Mutating a minibinder against a Bacillaceae phycobilisome protein

The target was a phycobilisome protein from Bacillaceae: MENKYKSVIDEAVVKLYDRYPELDEKYGEAGRKKCYEDNIHHFNYLESAADVGESKVFSDYALWLNSVLVSRGMKSDHLIDNFNCIMESLEETGVEKGEAFKLYLKQAIEAIQSADREEPTSS

The starting minibinder was: FFPKEPEGYDQFGEITLKEARSLLKSGRKKKARSFAEKLIERNSEFFTDEQLEELRAIVREALQ

Computed backbone of the complex, before any changes:
């Protein structure tokens, strides 16, 4: 499971567990590995968005993922916090395309928050 | 702990296929091929068998 973003993801996972320490107590090492794998999916789509030059690629992924998590009883805040942790880690590491990734993450957060404000509306 | 079950994935597959087709329509064949190939290779679990076949067709079209 070699990933060129391993250090960035590891730091983001540490930050996320600082915000939600109950994850470590409840799920242990298996949970941390699962969290790392979920963040690999985030980076796969960030890379794809950067490669094609379309922020919509990541925003569509994020909106879809959030809707699935919310349907399972999670709050949008959880995914948003994960994205914030990634942005913080990207600022600290300076990876290639990091500025594009931060822009896409910010736009995805705004999209999720906009959708939350329209939650009561049909369509 | 984040669930992995593919609830609603068919809608995601439709959106993603539309994005890949848009790249072909705009003449960005190399990007369309790379995008579709990575989806098949790394994200196949998010797509139905029919959607995977459509991604493979996009790859073939992008190579012509």
């Amino acid at each position: 499971m070699e990933n060129k973003y391993k250090s960035v993801i590891d730091e983001a996972v540490v930050k996320l567990y600082d915000r939600y320490p109950e994850l470590d107590e409840k799920y242990g090492e298996a949970g941390r590995k699962k969290c790392y794998e979920d963040n690999i999916h985030h980076f796969n789509y960030l890379e794809s968005a950067a490669d094609v030059g379309e922020s919509k690629v990541f925003s569509d992924y994020a909106l879809w993922l959030n809707s699935v998590l919310v349907s399972r009883g999670m709050k949008s805040d959880h995914l948003i916090d994960n994205f914030n942790c990634i942005m913080e880690s990207l600022e600290e590491t300076g990876v290639e395309k990091g500025e594009a990734f931060k822009l896409y993450l910010k736009q995805a957060i705004e999209a999720i928050q906009s959708a939350d404000r329209e939650e009561p509306t049909s369509s | 702990f984040f669930p992995k079950e593919p609830e609603g994935y068919d809608q995601f597959g439709e959106i993603t296929l539309k994005e890949a087709r848009s790249l072909l329509k705009s003449g960005r064949k190399k990007k369309a091929r790379s995008f579709a190939e990575k989806l098949i290779e790394r994200n196949s679990e998010f797509f139905t068998d029919e959607q995977l076949e459509e991604l493979r067709a996009i790859v073939r079209e992008a190579l012509q």

The structures and outcomes described here are all model predictions, untested by experiment.

The first variant combined E5G, in the binder's N-terminal loop, with R42Y, in helix 2, and scored below the starting design. Glu5 had been hydrogen-bonded through the backbone to target Arg72, while Arg42 had rested on target Asn44 and paired with Glu47. The model could not place the variant reliably. Losing the arginine's charge or loosening the loop with glycine could each have contributed, and the starting design remained the incumbent.

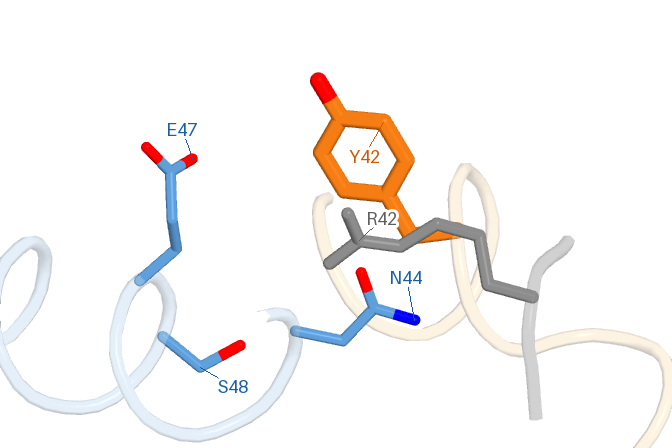
R42Y near target Asn44, Glu47 and Ser48, with the old side chain in gray, the new one in orange and target residues in blue. Only one of the repeated predictions is pictured each time, with dashes for its possible hydrogen bonds; some don't hold up in repeat predictions, and the text doesn't count them.

The loop mutations P3K and E5F, together with F35Y in helix 2, also underperformed in silico. Pro3 had lain against target Leu69 and Arg72, and Phe35 had covered target Ser48, Val52 and Val57. Both mutations put polar groups into partly hydrophobic surroundings, but no dependable complex emerged to show whether they or E5F mattered.

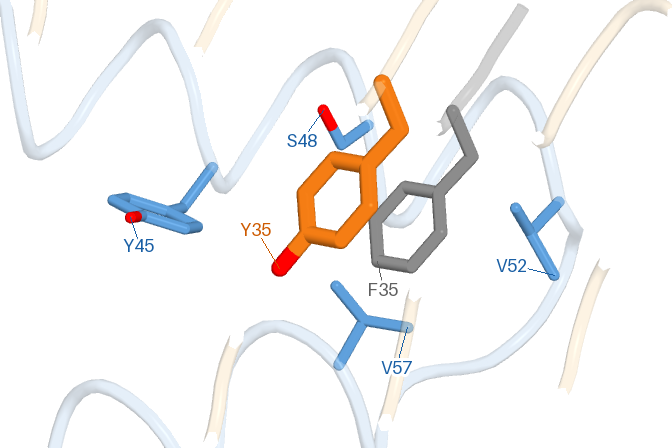
F35Y beside target Tyr45, Ser48, Val52 and Val57.

A variant carrying E5T, Y9K, F12G and N43S scored below the incumbent, and its binding mode was uncertain. In helix 1, Tyr9 had leaned on target Trp64, and Phe12 had sat among target Tyr45, Tyr61 and Trp64. Asn43, in helix 2, had only grazed the target. Stripping both rings from an aromatic patch seemed the likeliest cost.

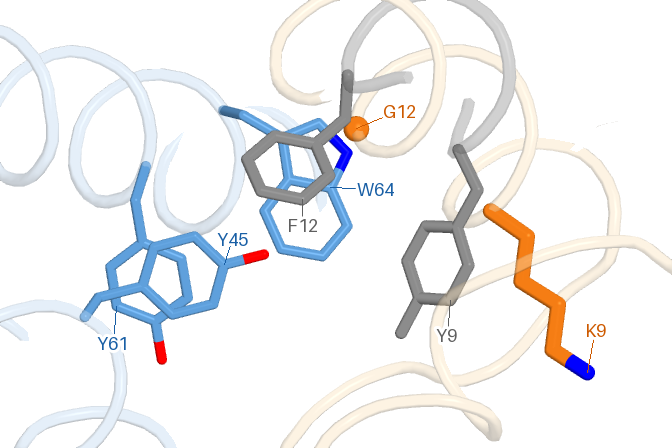
F12G and Y9K with target Tyr45, Tyr61 and Trp64.

Pairing E7Y in helix 1 with F35M made binding less likely, by the model. Tyrosine could not keep the salt bridge from Glu7 to target Arg72, and methionine replaced the rigid ring over the target's valines with a flexible chain. Without a trustworthy placement, neither effect could be traced further.

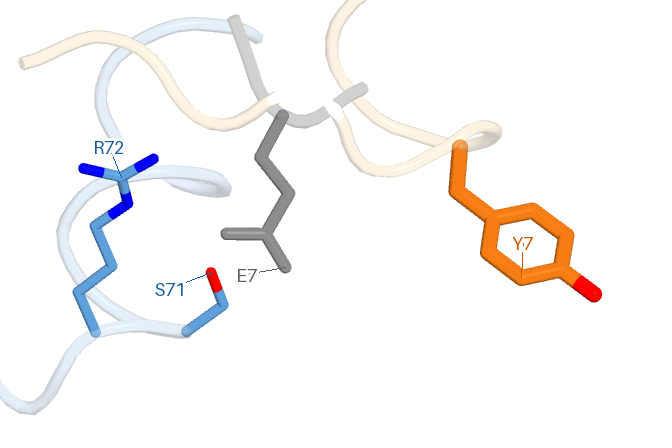
E7Y near target Ser71 and Arg72, with the variant laid onto the earlier design's pose.

G8E and F12M, both in helix 1, outperformed the starting design and gave a new incumbent. Glu8 kept the backbone hydrogen bond to target Trp64, and its side chain added packing against Val68 and a salt bridge to Arg72. Met12 touched the same target aromatics as Phe12 had. The binder's loop rearranged, with Phe1 gaining target Leu16, Cys35 and Asp38 while Phe2, Pro3 and Glu5 gave up contacts. Filling the space beside the former glycine plausibly helped, though G8E was not tried alone.

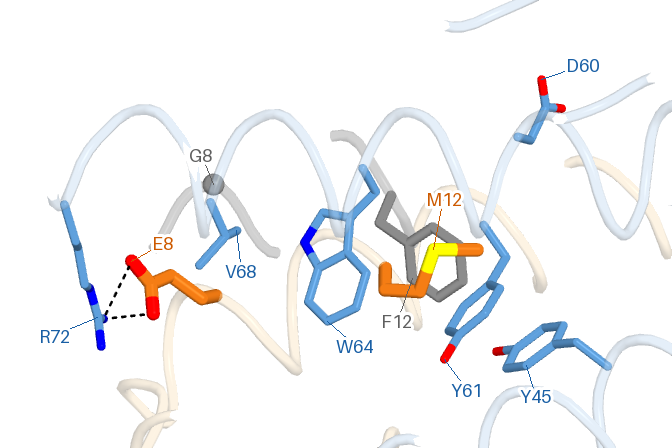
F12M and G8E among target Tyr45, Asp60, Tyr61, Trp64, Val68 and Arg72.

T16N, a single mutation in helix 1, scored above that incumbent and was kept. Thr16 had already been hydrogen-bonded to target Tyr45; Asn16 preserved the bond and also packed against the tyrosine. Its longer, planar amide probably suited a partner offering both a hydroxyl and a flat ring. Elsewhere, binder Arg42 settled against target Asn44, and Tyr9 left target His41.

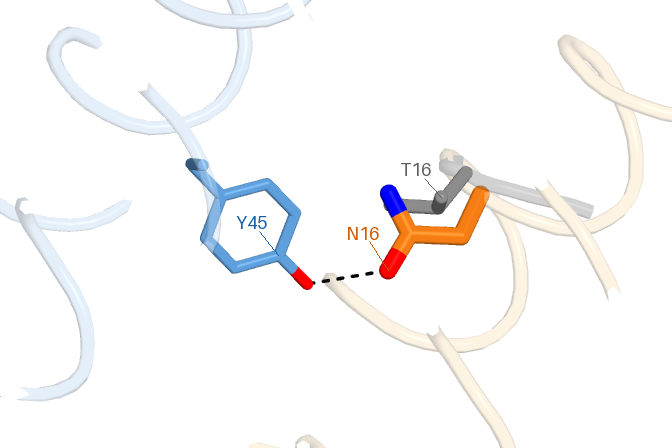
T16N next to target Tyr45.

E5T with N43S scored about level with the incumbent and was not adopted. Position 5 only brushed target Arg72 with either side chain. Ser43 made looser contact with target Tyr45 than Asn43 had, apparently at little cost.

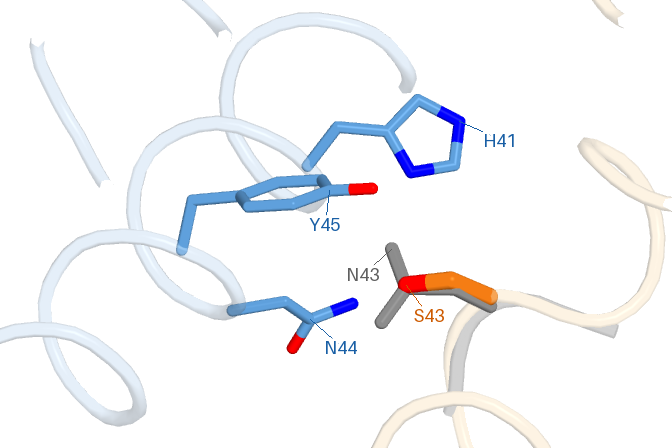
N43S with target His41, Asn44 and Tyr45.

E19F, in helix 1, likewise left the prediction essentially unchanged, and the incumbent stayed. Glu19 had been close to the similarly charged target Asp60, whereas Phe19 lay against target Val52, Glu54 and Val57. Trading repulsion for packing looked favorable, so the contacts did not explain the tie.

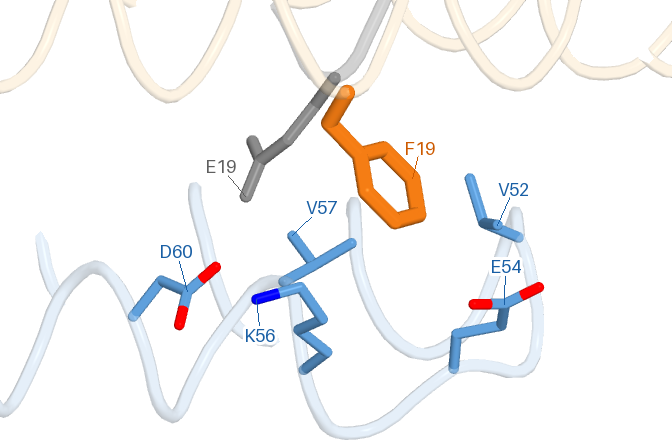
E19F near target Val52, Glu54, Lys56, Val57 and Asp60.

With E5W and L23A, the design scored far below the incumbent and had no well-defined position on the target. Glu5 had made only glancing contact with target Arg72, and Leu23, in helix 1, had touched target Val52. A bulky indole might have disturbed the loop, or alanine might have weakened the binder's own helical packing.

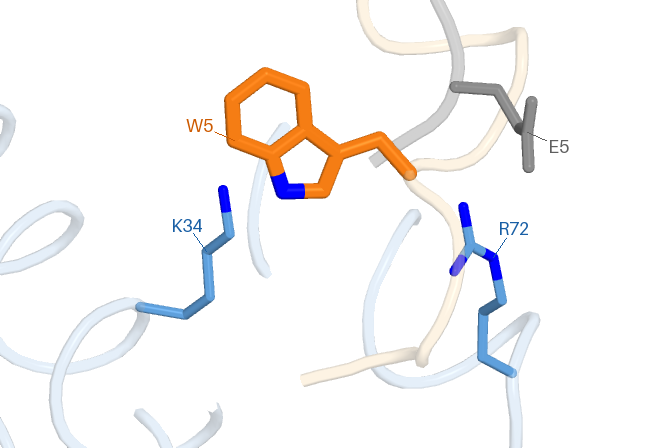
E5W near target Lys34 and Arg72, with the variant superimposed on the earlier design's pose.

F1N, F35V and E45T together underperformed by a wide margin. Phe1 had nestled among target Leu16, Cys35, Leu69 and Met74, but Asn1 made only a backbone hydrogen bond to Arg72, and binder Phe2 shifted toward target Asp38, His41 and Tyr61. In helix 2, the shorter Val35 reached only target Val52, and Thr45 lost the hydrogen bond to target His41. Each mutation removed something, with the loss of hydrophobic burial at the N-terminus a strong suspect.

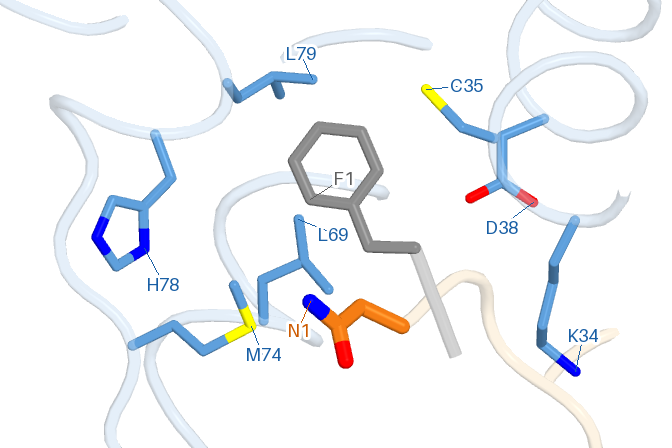
F1N with target Lys34, Cys35, Asp38, Leu69, Met74, His78 and Leu79.

F35P alone made the design much less likely to bind, by the model, which found no convincing complex. Proline could hardly cover target Ser48, Val52 and Val57 as the phenyl ring had. Because it lacks a backbone amide hydrogen, it probably distorted helix 2 as well.

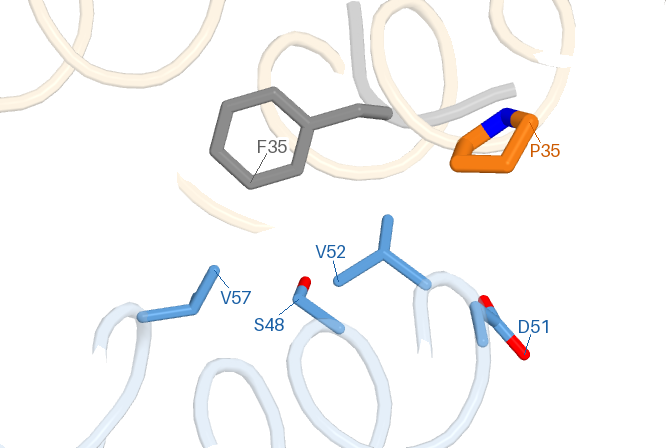
F35P beside target Ser48, Asp51, Val52 and Val57.

The combination of E8Y, M12Y, K31I and R42L also scored far below the incumbent. It removed the charge pairing Glu8 with target Arg72, replaced Met12 in the aromatic patch, and took away the helix 2 lysine that had hydrogen-bonded to the backbone of target Val52. Arg42, which had rested on target Asn44, went too. The variant could not be docked with confidence, so the blame could not be divided.

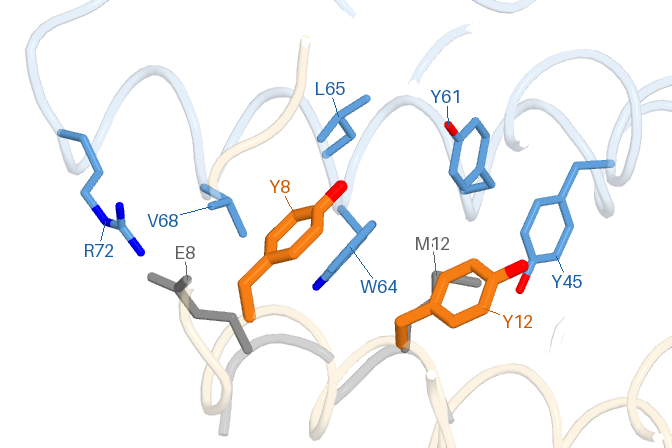
M12Y and E8Y, overlaid on the earlier design's pose, with target Tyr45, Tyr61, Trp64, Leu65, Val68 and Arg72.

R28K, S34F and N43V performed on a par with the incumbent and were set aside. Lys28, in the loop between helices 1 and 2, conserved the salt bridge to target Glu54. On helix 2, Phe34 met target Asp51, Val43 met Asn44 and Tyr45, and Arg42 extended its contacts, while binder Leu23 came away from target Val52. The added contacts brought no net predicted gain.

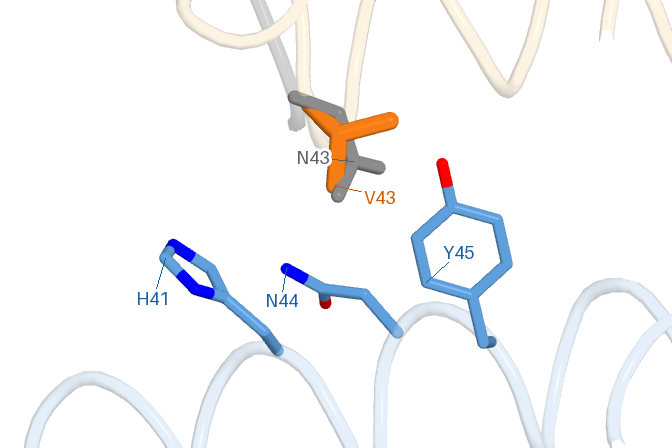
N43V beside target His41, Asn44 and Tyr45.

F2P in the N-terminal loop and Q11R in helix 1 outperformed the incumbent by a large margin, and both were carried forward. Pro2 retained the contacts of Phe2 with target Leu69, Arg72 and Met74 and added Tyr27. Next door, Phe1 formed a main-chain hydrogen bond with the backbone of target Gly31 and packed against Lys34 and Asp38, giving up its hydrogen bond to the latter. Arg11 lay on target Trp64 much as Gln11 had. The changes clustered around the proline, suggesting that it held the terminus in a well-fitting shape, although Arg11 may have contributed.

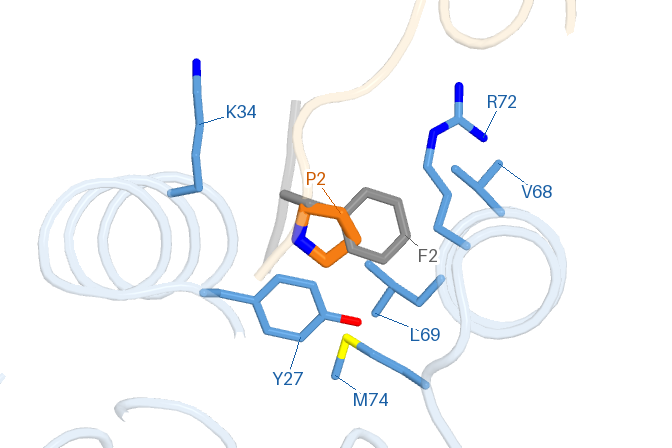
F2P among target Tyr27, Lys34, Val68, Leu69, Arg72 and Met74.

A variant with P2F, R11Y, L39I and R42Q fell far below the new incumbent. With Phe2 restored, the contact with target Tyr27 disappeared, as did the bond from Phe1 to target Gly31. Tyr11 scarcely reached target Trp64 and Gln42 lacked the salt bridge to target Glu47, though Ile39 gained packing on Tyr45. The reversal at the terminus supported a role for proline without isolating it.

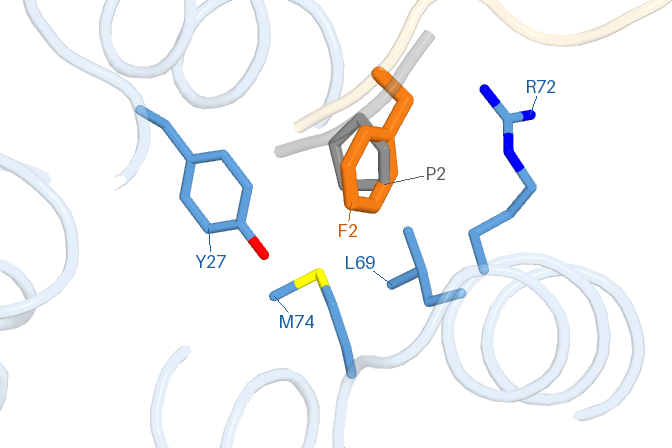
P2F with target Tyr27, Leu69, Arg72 and Met74.

K4I, F35L and N43S made binding more likely, by the model, and this variant became the incumbent. In the loop, Ile4 stayed on target Trp64 and Val68 but lost the lysine's contact with Leu65 and salt bridge to Asp38. Leu35 still spanned target Val52 and Val57, and Ser43 still touched Tyr45. Binder Lys31 gained a salt bridge to target Glu54, while Met12 left target Tyr45 and Leu23 left Val52. Isoleucine may have suited its nonpolar neighbors better than lysine, but the mixed gains and losses offered no clear explanation.

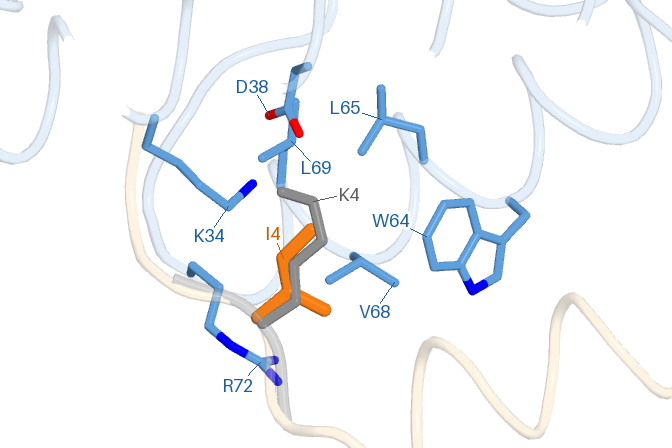
K4I near target Lys34, Asp38, Trp64, Leu65, Val68, Leu69 and Arg72.

On its own, E5T made no appreciable difference and was not retained. Threonine, like glutamate, merely skimmed target Arg72, suggesting that the negative charge here contributed little.

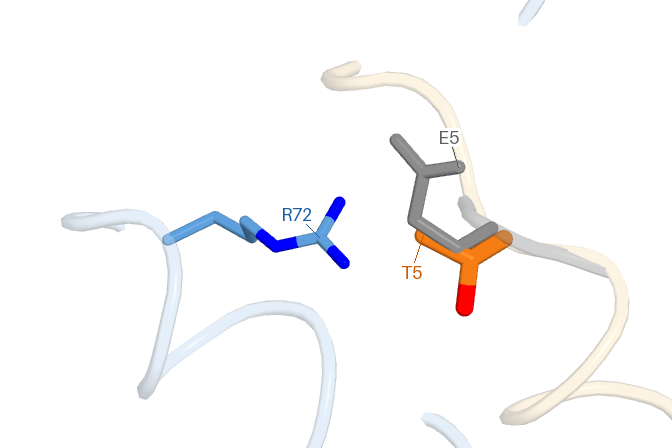
E5T beside target Arg72.

E19F, A20L, S34I and E54Q together scored above the incumbent and were kept. Phe19 removed the acidic group near target Asp60 and lay against target Glu54, Lys56 and Val57, while Ile34 firmed up a marginal contact with target Val52. Binder Met12 gained target Asp60, and Lys31 hydrogen-bonded to the Val52 backbone. Neither Leu20 in helix 1 nor Gln54 in helix 3 touched the target consistently. Since E19F alone had been neutral in an earlier background, the gain probably depended on its companions or on the intervening mutations.

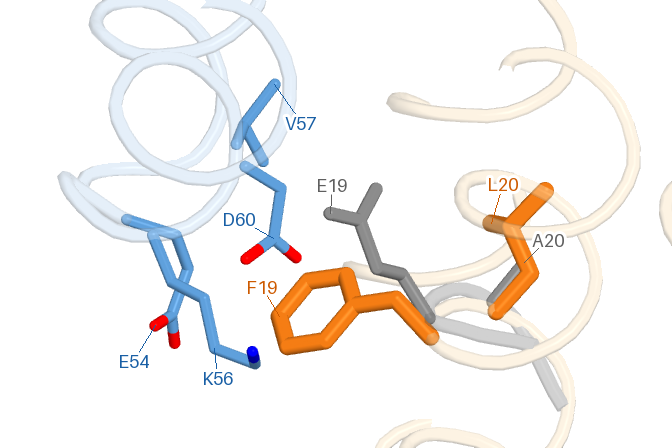
E19F and A20L with target Glu54, Lys56, Val57 and Asp60.

That variant was the best overall, scoring far above the starting design with a confidently predicted interface. It carried F2P, K4I, G8E, Q11R, F12M, T16N, E19F, A20L, S34I, F35L, N43S and E54Q, giving this sequence: FPPIEPEEYDRMGEINLKFLRSLLKSGRKKKARILAEKLIERSSEFFTDEQLEQLRAIVREALQ

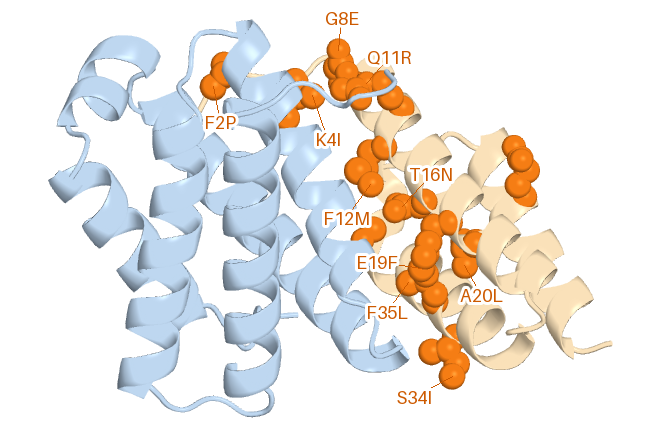
The whole final complex, with the target in pale blue, the binder in pale orange and side chains that differ from the start as orange spheres.

Against this target, the predictions favored a binder anchored by its N-terminus, with Phe1 in the hydrophobic site around target Leu16, Cys35, Leu69 and Met74, and Pro2 beside target Tyr27. Around target Trp64 and Val68, they favored packing from binder Ile4, Glu8, Tyr9, Met12 and Ile15. Target Tyr45 was best served by an amide at binder position 16 that could both hydrogen-bond and pack, with Leu39 and Phe46 alongside. Target Val52 and Val57 called for hydrophobic cover, with leucine or phenylalanine at binder position 35, joined in the best design by Phe19 and Ile34. Binder Arg28, Lys31 and Arg42 supplied positive charge for the acidic rim of target Glu47, Asp51 and Glu54.

The clearest thing to avoid, by the model, was proline at binder position 35. Variants that made position 1 polar, cut position 12 to glycine, shortened position 35 to valine or removed the charge at position 42 also fared poorly, though always alongside other mutations. Threonine at position 5 and serine or valine at position 43 were tolerated, making those the more forgiving places for modest changes.